# Fitting a helical minibinder to a MoaD/ThiS family protein

The target, a MoaD/ThiS family protein from Micrococcales, poses a problem of mixed chemistry. Its site combines greasy side chains on a β-sheet with charged residues and loops whose backbone offers hydrogen bonds. A binder must cover the nonpolar surface without leaving polar groups stranded.

Target sequence: MTSRPSGTALTSVNVTVRYWASARAVAGCDSERLDVHAGVNVGVQVGGAQIGSENVGSVNVGDVLAAAAAAHTGLSVVLDVSTILLDGRAVTASEPLTEGAILEVLPPFAGG

Starting binder, 64 residues: SEEEKREIIRLFSEHAAQAKENPEYRREAIEMFKYFKNKYVKRYGDEELERFFERLIRELEALQ

A model of the two together, with the target as the first chain:
Amino acid sequence: MTSRPSGTALTSVNVTVRYWASARAVAGCDSERLDVHAGVNVGVQVGGAQIGSENVGSVNVGDVLAAAAAAHTGLSVVLDVSTILLDGRAVTASEPLTEGAILEVLPPFAGG
Amino acid sequence: SEEEKREIIRLFSEHAAQAKENPEYRREAIEMFKYFKNKYVKRYGDEELERFFERLIRELEALQ
Repeated sequence: MTSRPSGTALTSVNVTVRYWASARAVAGCDSERLDVHAGVNVGVQVGGAQIGSENVGSVNVGDVLAAAAAAHTGLSVVLDVSTILLDGRAVTASEPLTEGAILEVLPPFAGG
Repeated sequence: SEEEKREIIRLFSEHAAQAKENPEYRREAIEMFKYFKNKYVKRYGDEELERFFERLIRELEALQ
């Protein structure tokens, strides 16, 4: 009767990350699209019923940054010191994102 | 949001200073300033940030 497979995907949001300055050099690209799963580390083993990794909440900035860091060697160090902008506003890791969001990565210009 | 605006100005001023010191970064910095200028104008209509980015662009273009 109730079938939840139809149109119900695991929470996965496509986010574009744009890299500027040294982040561009480390990532090896100007921008990339990532399919990012919402906080998949929550709730996957609850009570035998698999409510799983899906719909644990919205994807947030931290989820996207973790995915980007996993995809590019050395990028996590840059992300740790970078200002992350969403719609021109500096945001923290907890800021929720929606499908098609664009994040800008702006590292400081360290002398080293 | 005024604190956020000051932080934005500080951040992009640092990039502008580095672009003045590093010609190879200058073209990217100009592209970046044009991109963000348009974003702040279209999204917020912020005339102060518009003038700020226009100044940064003008200063870098004068060095080329």

All structures here are computed, as is every verdict on whether binding rises, falls or holds, and nothing is measured. Each design makes replacements in the binder and is compared with the reference, the best design so far.

## 1. Phe12Lys and Glu14Gln

Variant Phe12Lys/Glu14Gln behaves in the prediction as a severely compromised binder. In the reference, both positions lie on the first helix, with Phe12 against target Leu106 and Glu14 against target Phe109. The variant cannot be placed reliably. A charge facing leucine is a plausible cause, though the replacements are not tested separately.

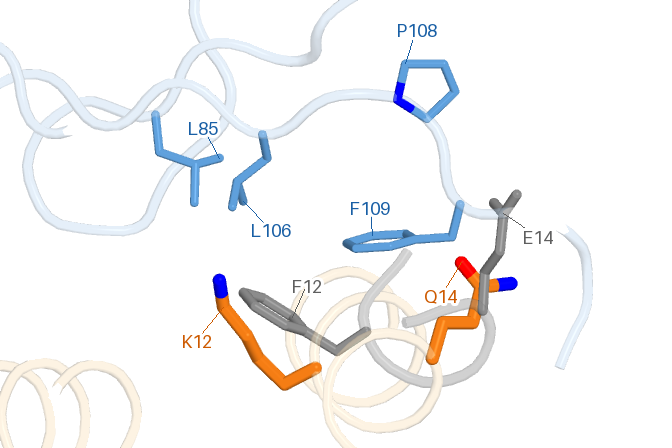
Phe12Lys and Glu14Gln near target Leu106 and Phe109, with old side chains gray, new ones orange and target residues blue. Throughout, dashed lines are the polar contacts of just the one model drawn; the text follows the consensus of the predictions, so the two can differ.

## 2. Ile8Val and Phe36Leu

Predicted binding under Ile8Val and Phe36Leu is greatly impaired. Ile8 only grazes the target, whereas Phe36, on the second helix, touches target Trp20, Leu85, Glu104 and Leu106. No dependable complex emerges. Both side chains shrink, and losing the central ring seems the likelier cost.

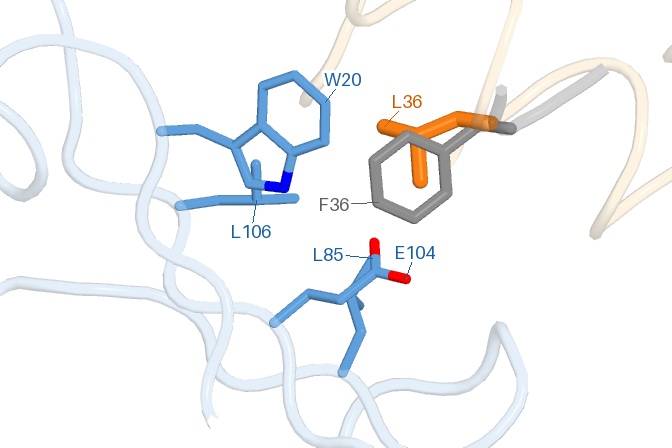
Phe36Leu with target Trp20, Leu85, Glu104 and Leu106.

## 3. Gln18Tyr

With Gln18Tyr, binding is expected to stay level with the reference. Either side chain rests against target Phe109, so an aromatic ring here apparently adds little. Gln18 stays.

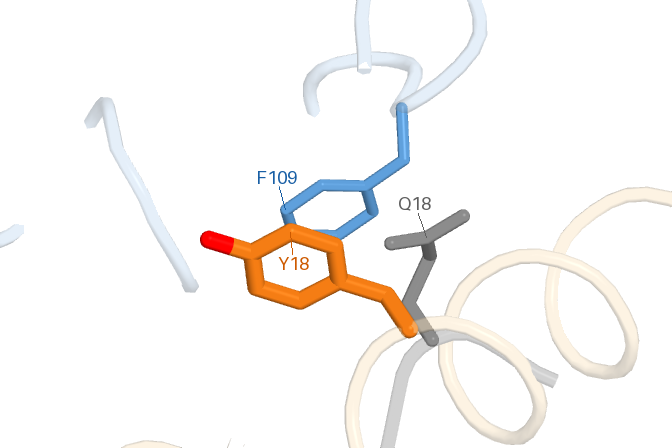
Gln18Tyr beside target Phe109.

## 4. Tyr44Trp

The prediction for Tyr44Trp is a setback. Tyr44 hydrogen-bonds to the backbone of target Asp87, while tryptophan instead leans on target Gly88. Binder Tyr40 gains contacts, but Phe36 trades target Trp20, Glu104 and Leu106 for Gly88. The larger ring may both forfeit a bond and disturb the central packing.

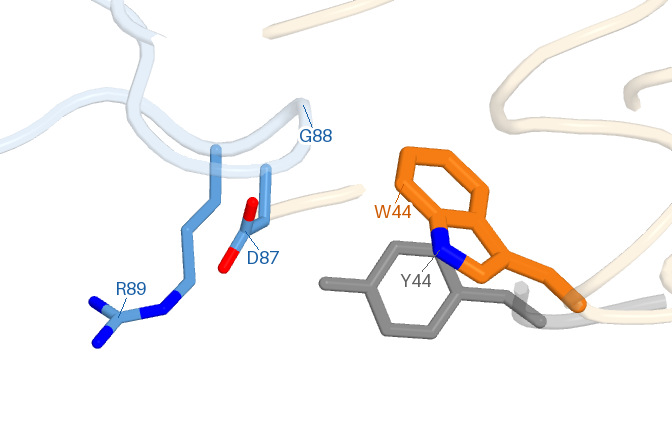
Tyr44Trp with target Asp87, Gly88 and Arg89.

## 5. Ser1Pro

Variant Ser1Pro is modelled as an improved binder and becomes the reference. Neither residue makes lasting contact with the target. Binder Lys39 gains a salt bridge to target Glu104, but the contacts do not explain how a change at the chain's tip helps.

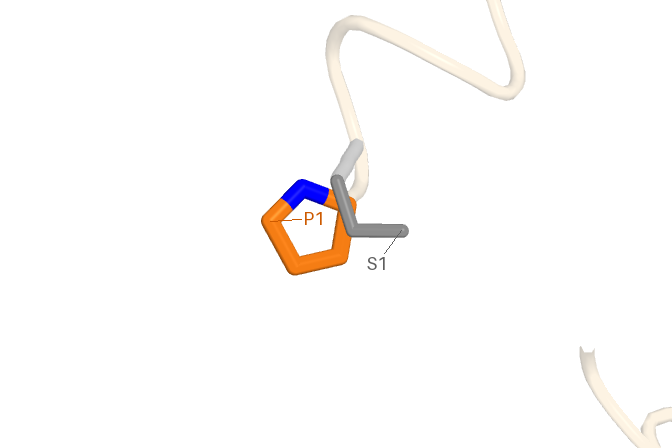
Ser1Pro, with the old binder laid onto the new pose and no target residue close enough to draw.

## 6. Glu28Leu, Lys39Met and Tyr40His

Computed binding under Glu28Leu, Lys39Met and Tyr40His is impaired. Each removes a polar link from the second helix. Leu28 loses the salt bridge to target Arg24 and the hydrogen bond to the target's Ala21 backbone. Met39 loses the bridge to target Glu104, and His40 the bond to the target's Gly88 backbone. Any of these could contribute.

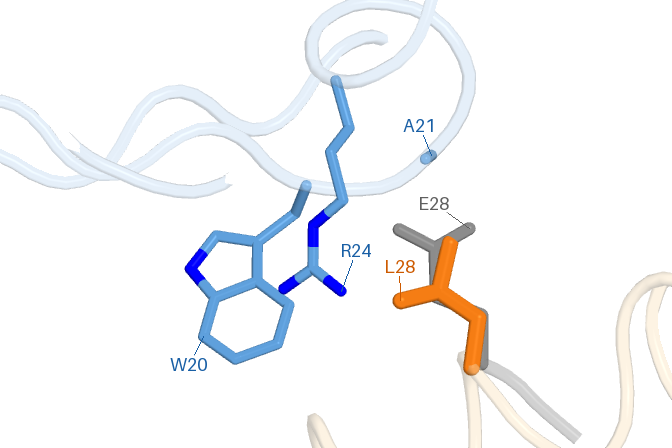
Glu28Leu with target Trp20, Ala21 and Arg24.

## 7. Glu4Asp and Tyr35Trp

With Glu4Asp and Tyr35Trp, binding is expected to decrease sharply. Position 4 only brushes target Arg89 either way. Trp35 still touches target Arg18 and Trp20 and hydrogen-bonds to target Glu104, but no longer packs against that glutamate. The bulkier ring may fit poorly, though such modest changes hardly explain so large a drop.

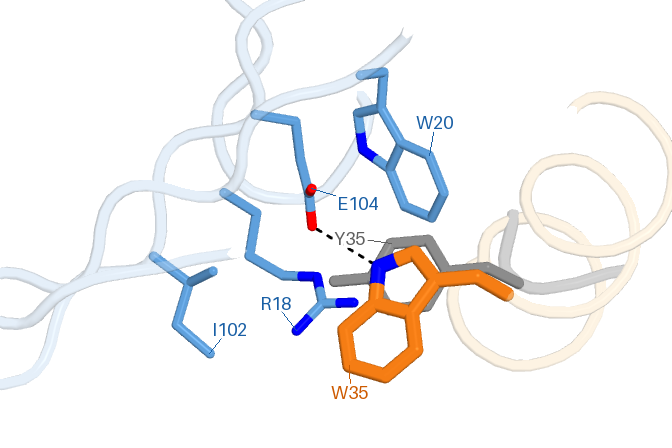
Tyr35Trp with target Arg18, Trp20, Ile102 and Glu104.

## 8. Ala29Leu, Lys39Arg and Arg43Lys

Ala29Leu, Lys39Arg and Arg43Lys together are a predicted setback. Leu29 keeps contact with target Phe109, and Arg39 keeps the bridge to target Glu104. Arg43 sits near the like charge of target Arg89, whereas Lys43 bonds to the target's Asp87 backbone. These look harmless, but binder Phe36 loses target Trp20, which may outweigh them.

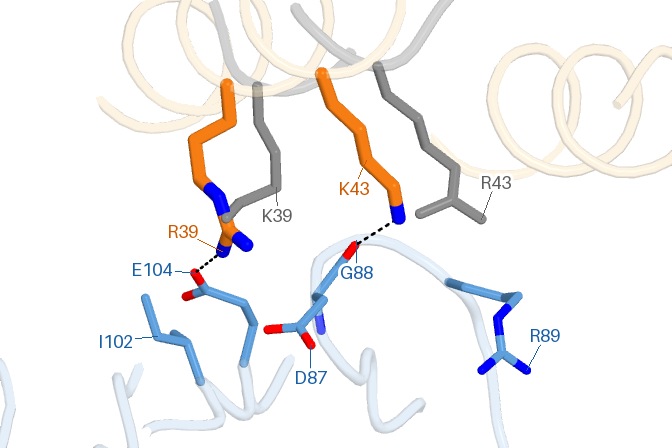
Lys39Arg and Arg43Lys with target Asp87, Arg89 and Glu104.

## 9. Tyr25Leu

Variant Tyr25Leu is computed to be a compromised binder. Tyr25 touches target Ala21 and Phe109, and leucine retains only Phe109. Binder Gln18 gains a bond to the target's Ala110 backbone, while Lys39 loses its salt bridge. A flat ring may suit this spot better than a branched chain.

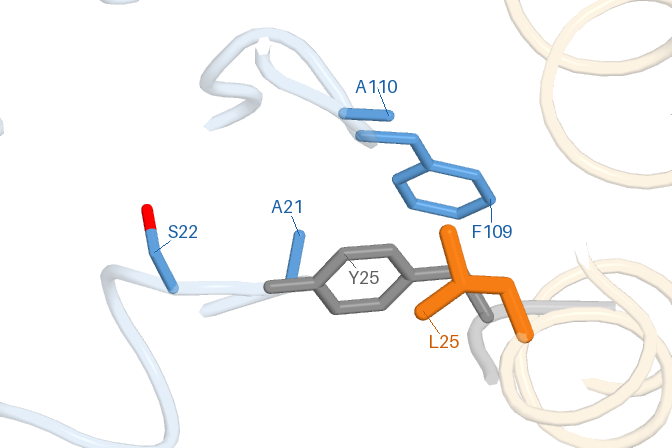
Tyr25Leu with target Ala21, Phe109 and Ala110.

## 10. Tyr25His and Lys39Phe

Predicted binding under Tyr25His and Lys39Phe is greatly improved, and this becomes the reference. His25 gives up target Ala21 but both touches target Phe109 and hydrogen-bonds to its backbone. Phe39 abandons the bridge to target Glu104 and lies against target Asp87 and Gly88.

Binder Ile8 and Phe12 also settle against target Leu85, and Glu28 shifts its packing from target Arg24 to Phe109. The helices seem to seat more closely, but neither replacement can be credited alone.

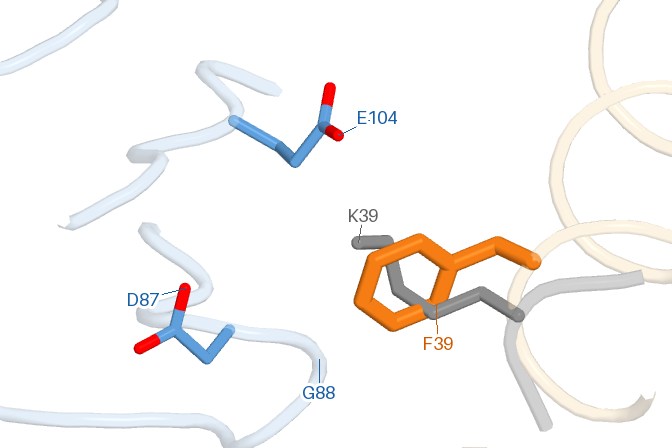
Lys39Phe with target Asp87, Gly88 and Glu104.

## 11. Glu28Leu, Glu31Asn and Tyr44Arg

With Glu28Leu, Glu31Asn and Tyr44Arg, binding is expected to fall steeply. In the reference, both glutamates pair with target Arg24, and Tyr44 bonds to the target's Asp87 backbone. The variant has no trustworthy placement, perhaps because polar anchors change at both ends of the second helix.

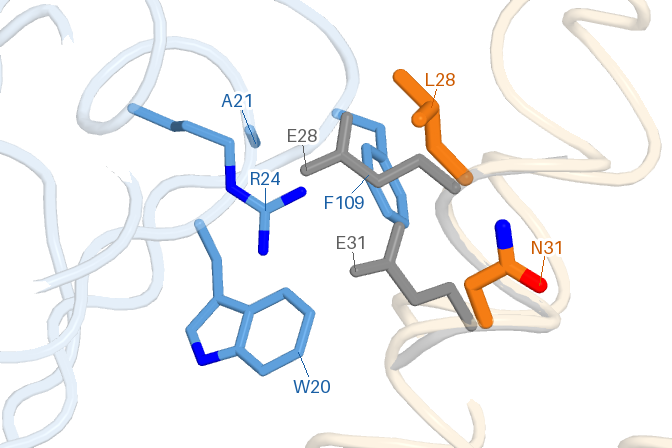
Glu28Leu and Glu31Asn, laid onto the earlier design's pose, with target Trp20, Ala21, Arg24 and Phe109.

## 12. Gln18Glu and Phe39Lys

The prediction for Gln18Glu and Phe39Lys is a large setback. Glu18 keeps glutamine's contacts with target Pro108 and Phe109, including a backbone hydrogen bond. Lys39 regains the bridge to target Glu104 but leaves target Asp87 and Gly88. Binder Ile8, Tyr35 and Arg43 also lose links. The restored bridge apparently cannot compensate, although the new charge at 18 may share the blame.

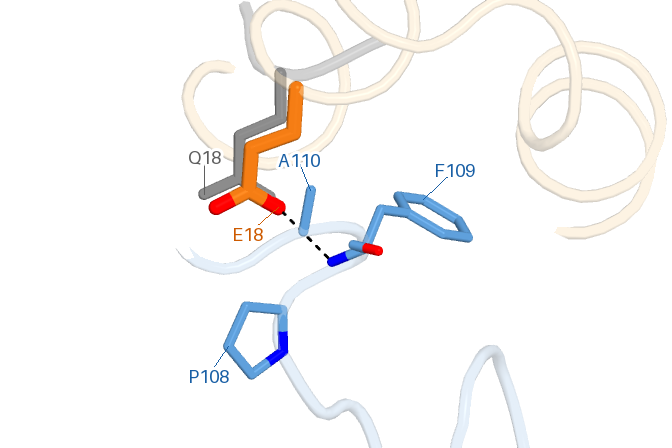
Gln18Glu with target Pro108, Phe109 and Ala110.

## 13. Glu47Pro

Variant Glu47Pro is modelled as equivalent to the reference and is not adopted. Position 47 lies in the third helix, and neither residue engages the target, which fits the neutral result.

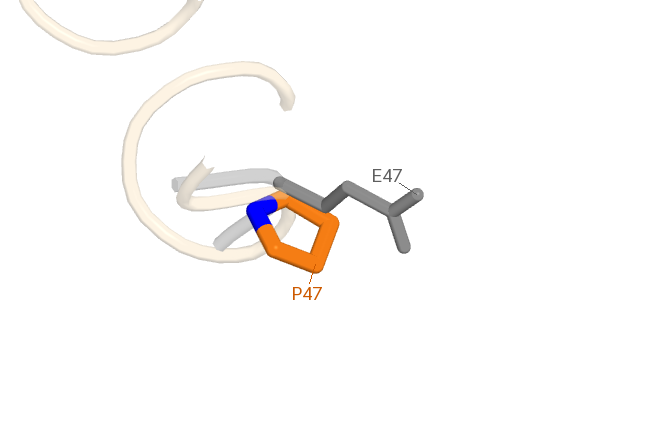
Glu47Pro, with no target residue close enough to draw.

## 14. Glu31Phe, Met32Phe and Arg43Thr

Computed binding under Glu31Phe, Met32Phe and Arg43Thr is badly impaired. Phe31 still touches target Trp20 but cannot pair with target Arg24, and Thr43 loses arginine's bridge to target Asp87. Phe32 keeps methionine's partners, target Trp20, Leu106 and Phe109, while binder Ile8 leaves target Leu85. Lost charge pairs or crowding could be responsible.

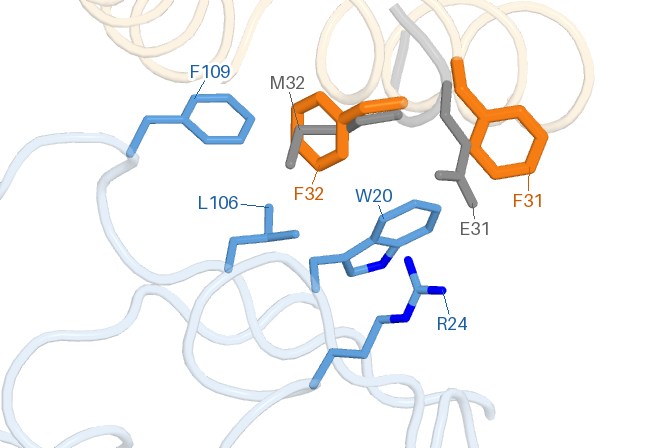
Met32Phe and Glu31Phe with target Trp20, Arg24, Leu106 and Phe109.

## 15. Glu28Asp

With Glu28Asp, binding is expected to decrease. Aspartate keeps the charge but loses the bridge to target Arg24 and the bond to the target's Ala21 backbone, and only skims target Phe109. Binder Ile8 and Met32 lose packing too. Being one methylene shorter, aspartate probably cannot reach.

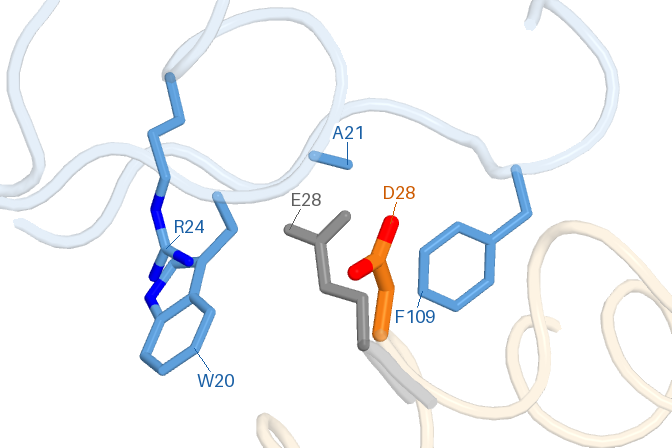
Glu28Asp with target Trp20, Ala21, Arg24 and Phe109.

## 16. Glu31Asp

Glu31Asp is predicted to be a neutral change, so Glu31 stays. Aspartate loses the bridge to target Arg24 and most contact with target Trp20, while binder Glu28 gains contact with target Ala21. The same shortening that hurts at 28 is tolerated here, suggesting that Glu31 is the arginine's secondary partner.

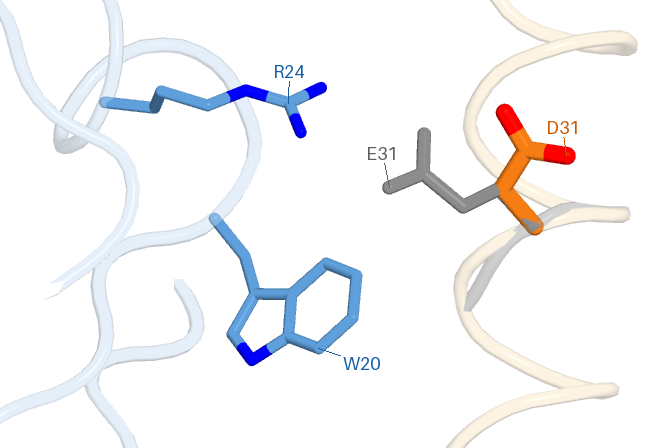
Glu31Asp with target Trp20 and Arg24.

## 17. Glu4Trp, Asn22Arg and Glu47Pro

The variant with Glu4Trp, Asn22Arg and Glu47Pro behaves in the prediction as an improved binder and becomes the reference. Trp4, like glutamate, lies against target Arg89, where its ring could favor a cation–π interaction. Loop position 22 still only grazes target Ala110, and binder His15 gains target Leu106. Glu47Pro is neutral alone, which points toward the other two without separating them.

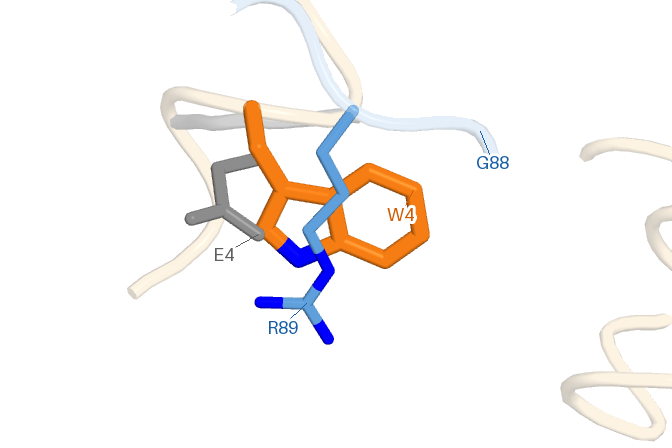
Glu4Trp with target Gly88 and Arg89.

## 18. Phe39Met

Predicted binding under Phe39Met is preserved. Methionine keeps contact with target Gly88 but not Asp87, so an aromatic ring seems unnecessary here. Phe39 stays.

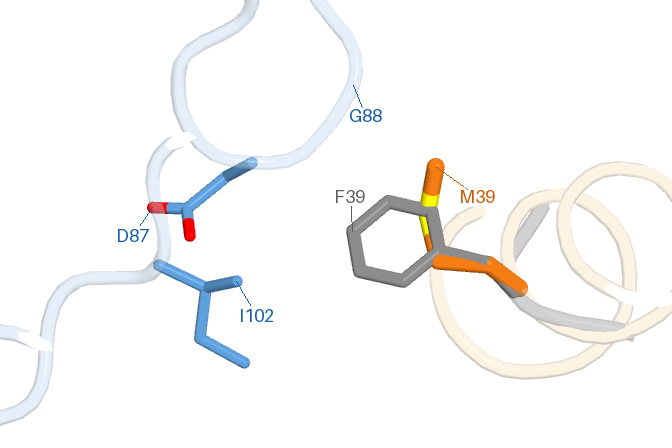
Phe39Met with target Asp87, Gly88 and Ile102.

## What this target wants from a binder

Design 17 is the best overall, predicted to bind far better than the start and with a confidently modelled interface. It carries Ser1Pro, Glu4Trp, Asn22Arg, Tyr25His, Lys39Phe and Glu47Pro.

Final binder: PEEWKREIIRLFSEHAAQAKERPEHRREAIEMFKYFKNFYVKRYGDPELERFFERLIRELEALQ

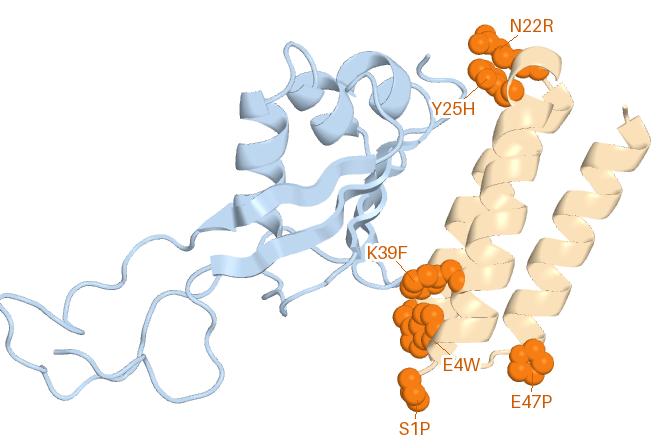
The final complex, with the target pale blue, the binder pale orange and side chains that differ from the start as orange spheres.

The predictions favor a nonpolar center, with binder Ile8, Leu11, Phe12, Met32 and Phe36 covering the target's Trp20, Leu85 and Leu106. Beside it, binder Tyr35 hydrogen-bonds to target Arg18 and Glu104.

Along the target's terminal loop, they favor side chains that both pack and hydrogen-bond, as binder His15, Gln18 and His25 do around Phe109. Target Arg24 is best met by a full-length glutamate at binder position 28, while 31 tolerates aspartate. At the target's Asp87–Arg89 loop, the favored arrangement has phenylalanine or methionine at binder position 39, backbone bonds from Tyr40 and Tyr44, a salt bridge from Arg43 and perhaps the ring of Trp4.

The single replacements argue against aspartate at 28, leucine at 25 and tryptophan at 44. Less certainly, since they come in combinations, the predictions also disfavor a charge at 12, a smaller residue at 36, a bulkier ring at 35 and the removal of several polar anchors at once.